Target, the Ruminococcus [ribosomal protein bS18]-alanine N-acetyltransferase: MLTIVKMNEENVEQAAQVAAQCLREAWSVETCRKQLTNPNDTTLVAFESDKAVGFLSCWCIAGEAEINNVCVLPDHRRKGIAKAMFDKLAELLPDAQSWVLEVRESNTAAIALYESLGFSPAGVRRNFYEDPTENAVIMVK

Starting nanobody: QLQLVESGGGLVQAGGSMRLSCAASRNIFVFYVGWHRQAPGKQRELVAKILLLAQDYADSVKGRFTISRDNTKNTVYLQMNSLKVEDTAVYYCAAFDGKEGKDYWGQGTQVTVSS

In silico complex, binder last:
């Protein structure tokens, strides 16, 4: 049974654990806890039963939503979990007027996912990422 | 590592204007950047913030302060107009990298508003 919930004091450690498993430079548990008191943060955790399998962090300021990180554990991908997290996010942020994210230019799978969610490429930031150095594609919807 | 250096503070008469600058050692375009202030004996408070193109302000400074940035100079600005004595504080620039979950702070610049 898939559930999508906001990160809170009870699930913050599980949120950090799933992020660490699928993101290169994931938020620490301390960073996740800091975001619990950030009024601009909306961070979601996806659970299959009692196992955290997905993480999505978003900041929204004055109607502009920036997707900071999104990930799903590799063996849980292609099951619509990312879409479910974005759908839940849209429910929680009805006042968001625009959506922005950046992604490694080589990450064709993520780009395709974001396109299926209505994002379009809007620009390139040269040498934005490190280790290795790589351009970022800026995507908007 | 990211270094932030504030400048532009000083003494100004009430009703006057001042522009603070926060120069970053590298590109901070997608960072959440804010100006905070701490008056003597008070807690540090966020007064203005910017993420990409969106800005927001504390109620106490709305209509008087404007945050902006120049990505070609890696610099974020705080234009402060109609200054009041209660705006007297040390002003800090802070940037938060949402990808890595790290925050960076400048050393602060003193703003003193005299009556």
């Amino acid at each position: 049974m898939l559930t999508i919930v906001k990160m809170n004091e009870e699930n913050v450690e599980q949120a950090a654990q799933v992020a660490a498993q699928c993101l290169r430079e994931a938020w620490s548990v301390e960073t996740c806890r800091k975001q619990l008191t950030n009024p601009n943060d909306t961070t979601l955790v996806a659970f299959e039963s009692d196992k955290a399998v997905g993480f999505l962090s978003c900041w929204c300021i004055a109607g502009e939503a920036e997707i900071n990180n999104v990930c799903v554990l590799p063996d849980h991908r292609r099951k619509g979990i990312a879409k479910a997290m974005f759908d839940k996010l849209a429910e929680l942020l009805p006042d968001a007027q625009s959506w922005v994210l950046e992604v490694r230019e080589s990450n064709t799978a993520a780009i395709a996912l974001y396109e299926s969610l209505g994002f379009s490429p809007a620009g390139v930031r040269r040498n934005f990422y490190e280790d290795p150095t790589e351009n970022a594609v800026i995507m908007v919807k | 590592q990211l270094q932030l250096v504030e400048s532009g503070g000083g003494l100004v008469q009430a009703g006057g204007s001042m522009r603070l600058s926060c120069a970053a050692s590298r590109n901070i375009f997608v960072f959440y950047v804010g100006w905070h202030r701490q008056a003597p004996g008070k807690q540090r408070e966020l007064v203005a913030k910017i993420l990409l193109l969106a800005q927001d302000y504390a109620d106490s400074v709305k209509g008087r302060f404007t945050i902006s940035r120049d990505n070609t100079k890696n610099t974020v600005y705080l234009q402060m107009n109609s200054l009041k004595v209660e705006d007297t504080a040390v002003y800090y620039c802070a940037a938060f990298d949402g990808k890595e979950g790290k925050d960076y702070w400048g050393q602060g610049t003193q703003v003193t508003v005299s009556s």

The site on the target lay across strands that mixed hydrophobic residues (Trp59, Ile61, Val100, Ile138) with acidic ones (Glu64, Glu66, Glu102) and also carried Asn68, Asn69 and Arg125. Loops supplied Glu25, Trp27, Asn40 and Phe128 to Glu130, while Thr31 and Gln35 were helical. Numbering is sequential along each chain, with no antibody scheme. All structures and outcomes here were computed, and none was measured.

The first substitution, lysine 49 to arginine in CDR2, came out ahead in the prediction and became the working design. The start had no reliable pose, and Arg49 only grazed target Ile61, so the contacts did not explain the gain.

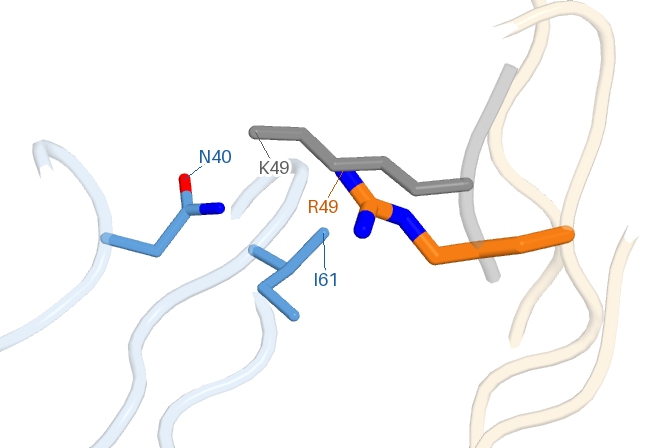
Lysine 49 (old side chain, gray) to arginine (new, orange), with target Asn40 and Ile61 (blue). Each close-up shows one of several predicted models, with close polar atoms joined by dashes; the discussion ignores those that don't recur across predictions.

Leucine 53 to glutamate in CDR2 left the prediction about level and was not kept. The backbone hydrogen bond to target Glu64 survived, while leucine's packing against target Glu64 and Val140 disappeared at no evident net cost.

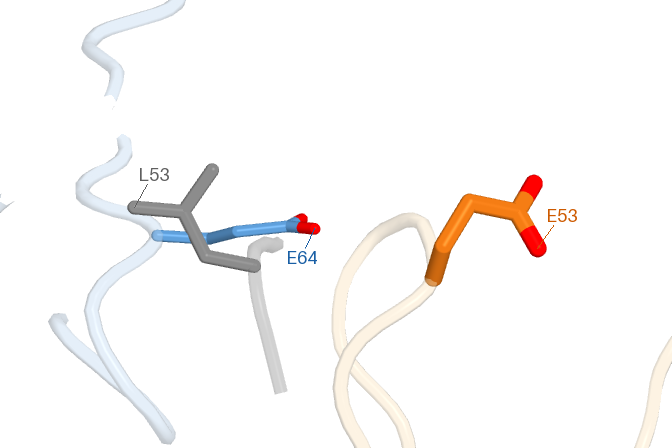
Leucine 53 to glutamate beside target Glu64, with the old binder laid onto the new pose.

Valine 30 to glycine in CDR1, with glutamate 100 to arginine in CDR3, came out far ahead, and both were carried forward. Binder Glu100 had sat near the like charge of target Glu25, whereas Arg100 formed a salt bridge with it. Gly30 gave up valine's contact with target Phe128. Turning repulsion into attraction was a plausible contribution, although neither substitution was tested alone.

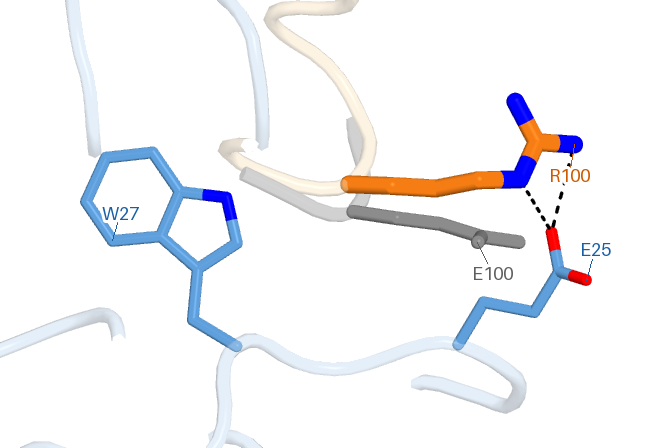
Glutamate 100 to arginine, with target Glu25 and Trp27.

Tyrosine 32 to valine, leucine 53 to asparagine and arginine 100 to tyrosine together made little predicted difference and were set aside. In CDR1, Val32 still met target Trp59 and Ile61 but lost Glu66. Tyr100 rested against target Glu25, suggesting that a salt bridge there was dispensable in this combination.

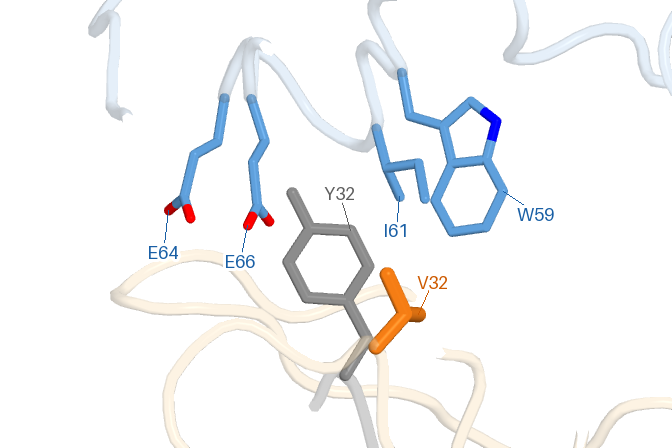
Tyrosine 32 to valine, with target Trp59, Ile61, Glu64 and Glu66.

Phenylalanine 29 to tryptophan, leucine 51 to valine and aspartate 97 to isoleucine were expected to hurt greatly. Binder Phe29 had leaned on target Arg125, Leu51 on target Ile61 and Glu64, and Asp97 had brushed target Trp59. The new design could not be placed reliably, leaving the cause unresolved.

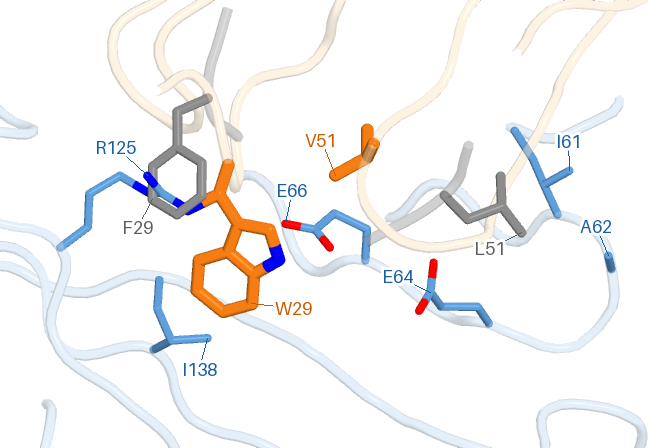
Phenylalanine 29 to tryptophan and leucine 51 to valine, with target Ile61, Glu64, Arg125 and Ile138.

Arginine 49 to tyrosine, leucine 53 to threonine and glycine 98 to histidine fell behind in the prediction. Tyr49 lay against target Trp59 and Ile61, Thr53 hydrogen-bonded to target Glu64, and His98 in CDR3 added bonds to target Asn68 and Glu102. However, binder Leu51 and Leu52 lost interactions with target Glu64, which may have outweighed these additions.

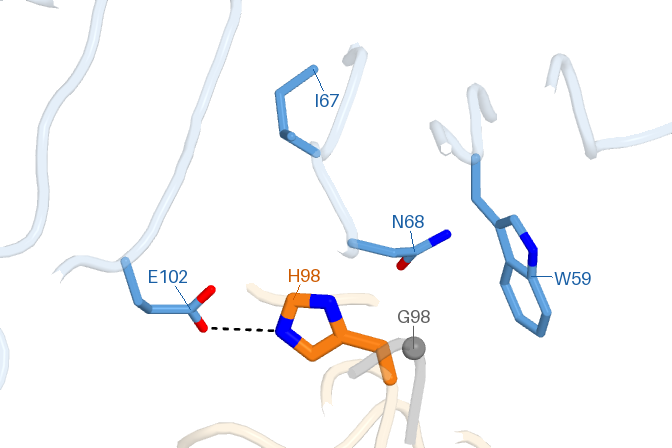
Glycine 98 to histidine, with target Trp59, Ile67, Asn68 and Glu102.

A design with leucine 52 to tryptophan, alanine 54 to methionine and glycine 101 to tyrosine came out behind. Trp52 reached target Ile138 and Val140, Met54 met target Ala62, and Tyr101 spread over target Trp27, Thr31 and Gln35. Binder positions 32 and 52 both lost target Glu66, so the extra bulk may have disturbed the existing fit.

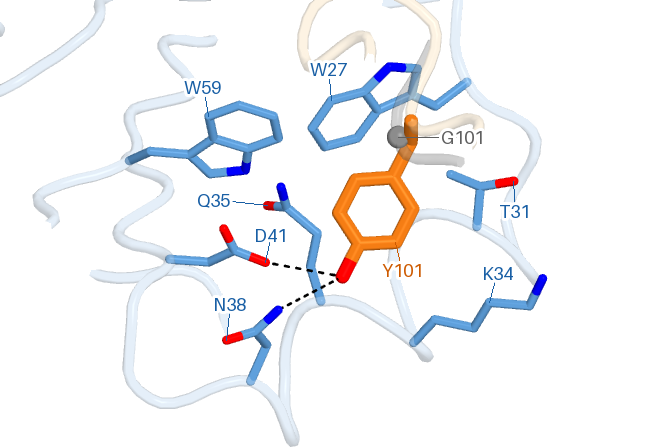
Glycine 101 to tyrosine, with target Trp27, Thr31, Gln35, Asn38 and Asp41.

Leucine 51 to methionine with leucine 52 to tryptophan was predicted to be about neutral, and the working design stood. Met51 retained hydrophobic contact with target Ile61. Trp52 preserved the backbone bond to target Glu64 and the contact with target Val100, and added a hydrogen bond to target Glu66. Both seemed adequate stand-ins for leucine here.

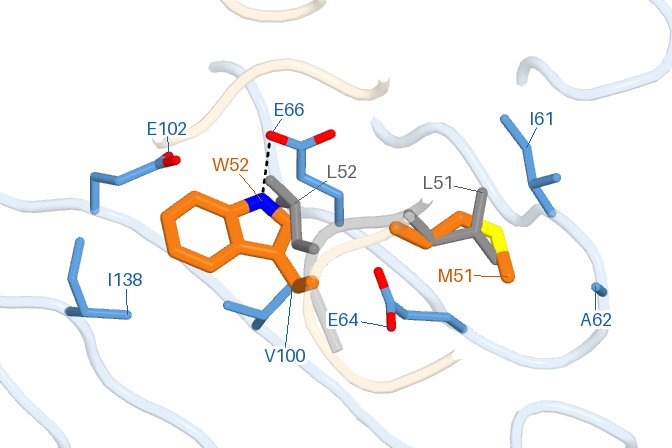
Leucine 51 to methionine and leucine 52 to tryptophan, with target Ile61, Glu64, Glu66 and Val100.

Returning arginine 49 to lysine was expected to hurt. Lys49 made fuller contact with target Ile61, but binder Tyr32 lost its hydrogen bond to target Glu66, and binder Leu52 and Leu53 lost packing against the acidic strand. The cost apparently arose through these other positions.

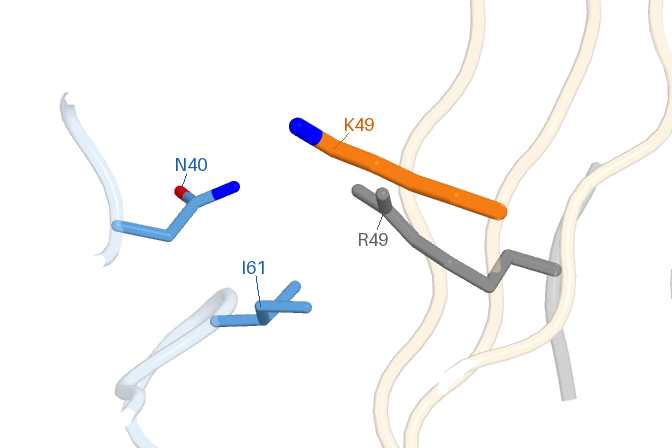
Arginine 49 to lysine, with target Asn40 and Ile61.

Glycine 30 to phenylalanine, tyrosine 32 to arginine and glycine 101 to isoleucine roughly tied with the working design and were not adopted. Phe30 met target Arg125 and Ile138, Arg32 paired with target Glu66, and Ile101 settled against target Trp27 and Trp59. Losses may have offset this, including binder Phe29's contact with target Arg125 and Gly98's backbone bond to target Trp27.

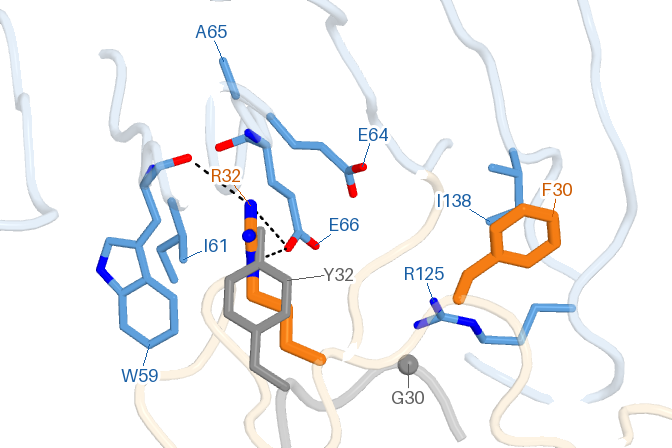
Tyrosine 32 to arginine and glycine 30 to phenylalanine, with target Trp59, Glu66, Arg125 and Ile138.

With phenylalanine 29 to tyrosine, tyrosine 32 to aspartate and glycine 98 to methionine, the design dropped far behind and had no dependable pose. Aspartate may have been repelled where tyrosine had bonded to target Glu66, or methionine may have crowded the backbone's approach to target Trp27. The individual effects could not be separated.

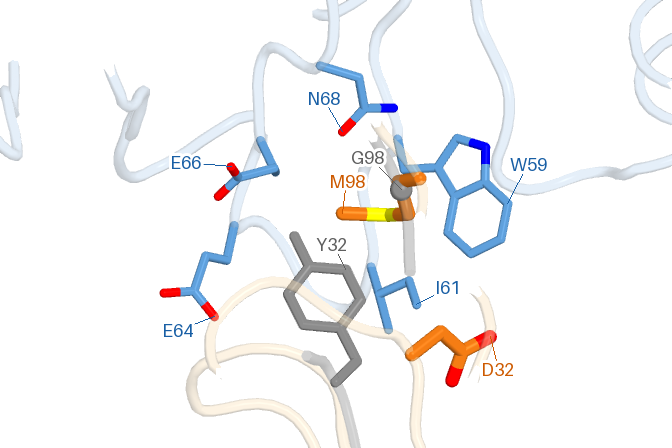
Glycine 98 to methionine and tyrosine 32 to aspartate, with target Trp59, Ile61, Glu66 and Asn68.

Leucine 51 to arginine with glycine 101 to phenylalanine was expected to hurt badly. Arg51 formed salt bridges with target Glu64 and Glu66 but left Ile61, while Phe101 met target Thr31 and Trp59. Binder Leu52 lost its backbone bond to target Glu64, and binder Asp103 its salt bridge to target Lys34. The new charge pairs apparently could not make up for the altered fit.

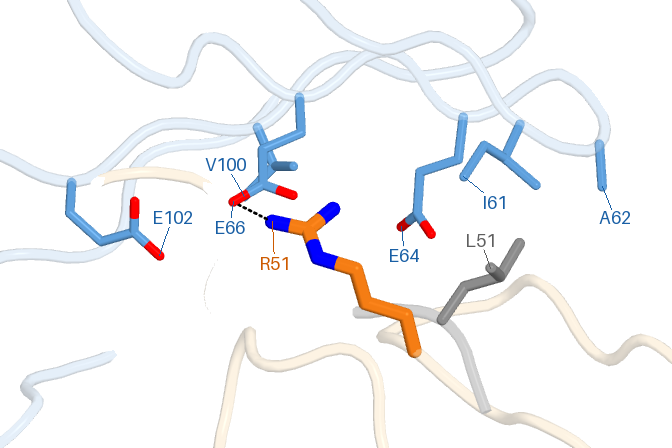
Leucine 51 to arginine, with target Ile61, Glu64 and Glu66.

The prediction put leucine 51 to histidine with lysine 99 to asparagine behind the working design. Position 51 shifted from target Ile61 and Glu64 to Glu66. In CDR3, the shorter Asn99 kept hydrogen bonds to target Asn68 and Asn69, but lost the packing against Asn68 and the backbone bond to target Trp27. Either substitution could have been responsible.

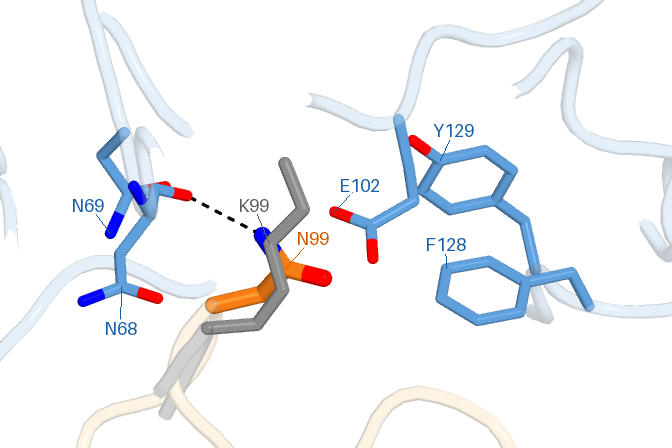
Lysine 99 to asparagine, with target Asn68, Asn69, Glu102, Phe128 and Tyr129.

Leucine 53 to glutamate, now on a binder carrying Gly30 and Arg100, came out far behind. Leucine's packing against target Glu64 and Val140 vanished as before, but this time binder Leu52 also lost its hold on target Glu64 and Glu66. That wider loosening might explain why a previously neutral substitution became costly.

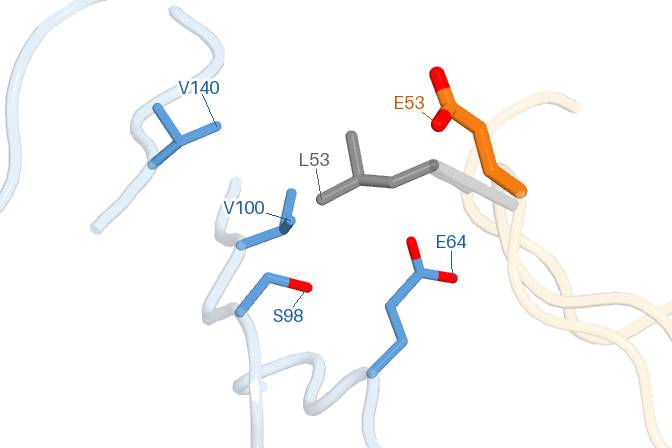
Leucine 53 to glutamate, with target Glu64, Ser98, Val100 and Val140.

Leucine 51 to histidine, lysine 99 to tyrosine and glycine 101 to leucine were together expected to hurt. Tyr99 reached target Phe128 and Tyr129, and Leu101 filled space by target Trp27 and Trp59. Against this, His51 left target Ile61, position 99 lost its bonds to target Asn68 and Asn69, and binder Leu52 and Ala54 lost backbone bonds to target Glu64. The added packing seemed a poor exchange.

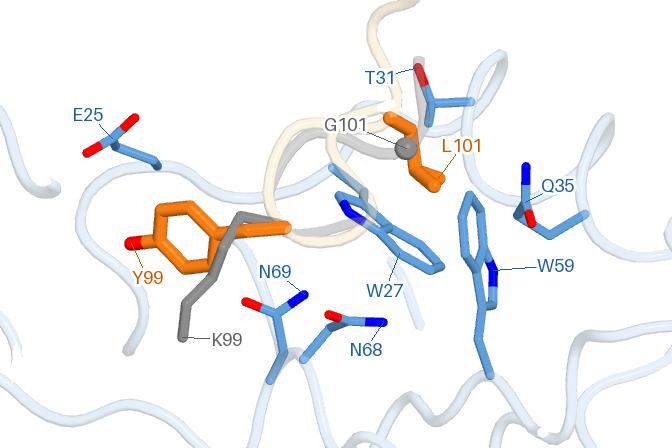
Lysine 99 to tyrosine and glycine 101 to leucine, with target Glu25, Trp27, Trp59, Asn68 and Asn69.

Tyrosine 32 to methionine, arginine 49 to lysine and leucine 53 to glutamate came out far ahead in the prediction and became the working design. Met32 stayed against hydrophobic target Trp59 and Ile61 while releasing Glu66, Lys49 hydrogen-bonded to target Asn40, and Glu53 kept its backbone bond to target Glu64. Binder Arg26 gained a salt bridge to target Glu130, and Phe29 reached target Val100 and Glu102.

Binder Leu52 and Ala54 lost their backbone bonds to target Glu64, so these were evidently not essential. Lys49 and Glu53 had each hurt alone on the same background. Flexible Met32 may have let the interface resettle around them, but it was never isolated.

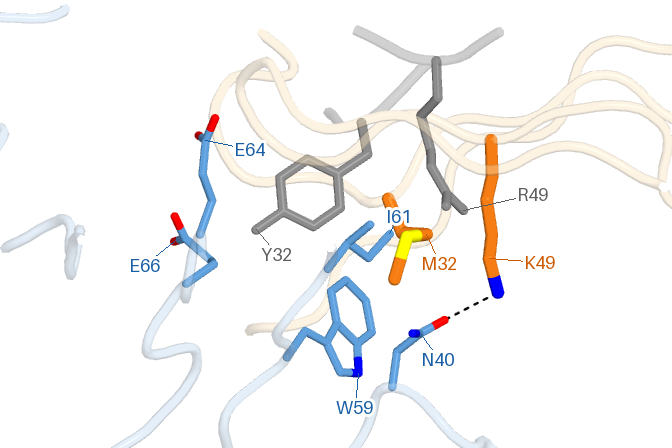
Tyrosine 32 to methionine and arginine 49 to lysine, with target Asn40, Trp59, Ile61 and Glu66.

Asparagine 27 to leucine with leucine 52 to threonine fell behind this new working design. Binder Asn27 had rested on target Arg125 and Phe128, whereas Leu27 found no lasting partner. Thr52 hydrogen-bonded to target Glu64 but gave up target Val100. Binder Phe29 also left that valine, and Leu51 left target Ile61, suggesting that lost hydrophobic contact mattered.

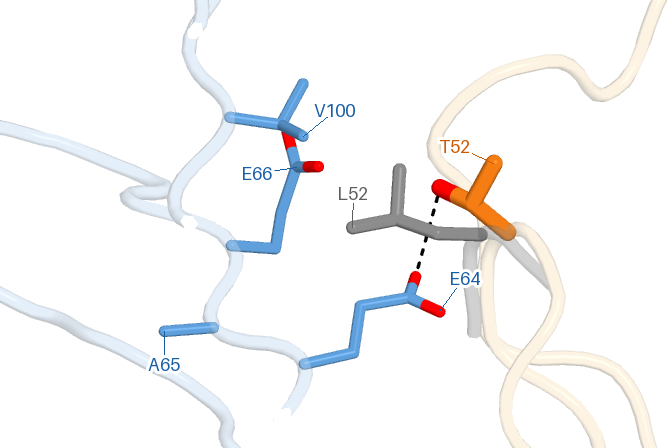
Leucine 52 to threonine, with target Glu64, Ala65, Glu66 and Val100.

The best design overall carried valine 30 to glycine, tyrosine 32 to methionine, leucine 53 to glutamate and glutamate 100 to arginine, with position 49 back at lysine. It came out far ahead of the start, with a confidently predicted interface.

Its sequence: QLQLVESGGGLVQAGGSMRLSCAASRNIFGFMVGWHRQAPGKQRELVAKILLEAQDYADSVKGRFTISRDNTKNTVYLQMNSLKVEDTAVYYCAAFDGKRGKDYWGQGTQVTVSS

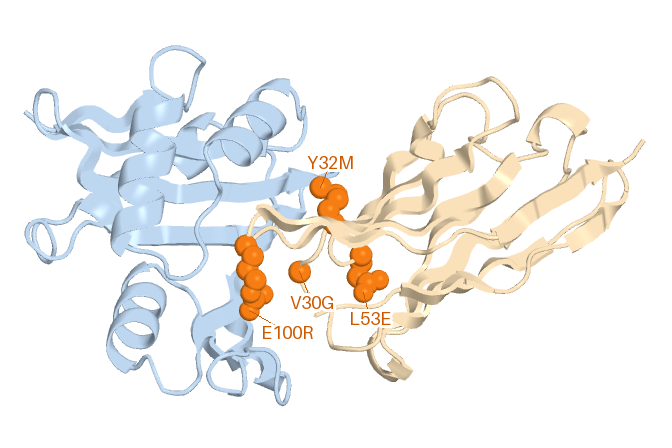
The final complex, with the target pale blue, the binder pale orange and side chains that differ from the start as orange spheres.

The predictions favored a hydrophobic center, with binder Met32 and Leu51 against target Trp59 and Ile61, and binder Phe29 and Leu52 against target Val100. Around it, the best design set positive side chains against target acids: Arg26 with Glu130, Lys99 with Glu102, and Arg100 with Glu25, although tyrosine at 100 was tolerated in one combination. Binder Gly98 and Gly101 remained small, bonding through their backbones to target Trp27, Asn69 and Thr31.

The predictions tended to disfavor an acid at binder position 32 or 100, arginine or histidine at 51, replacement of Lys99, and bulk at 98, while enlarging 101 never brought a gain. Those lessons all came from combined substitutions and remained inferences. Extra contacts were no guarantee of improvement, and the preferred residues at 49 and 53 depended on the rest of the binder, with Lys49 and Glu53 faring best together alongside Met32.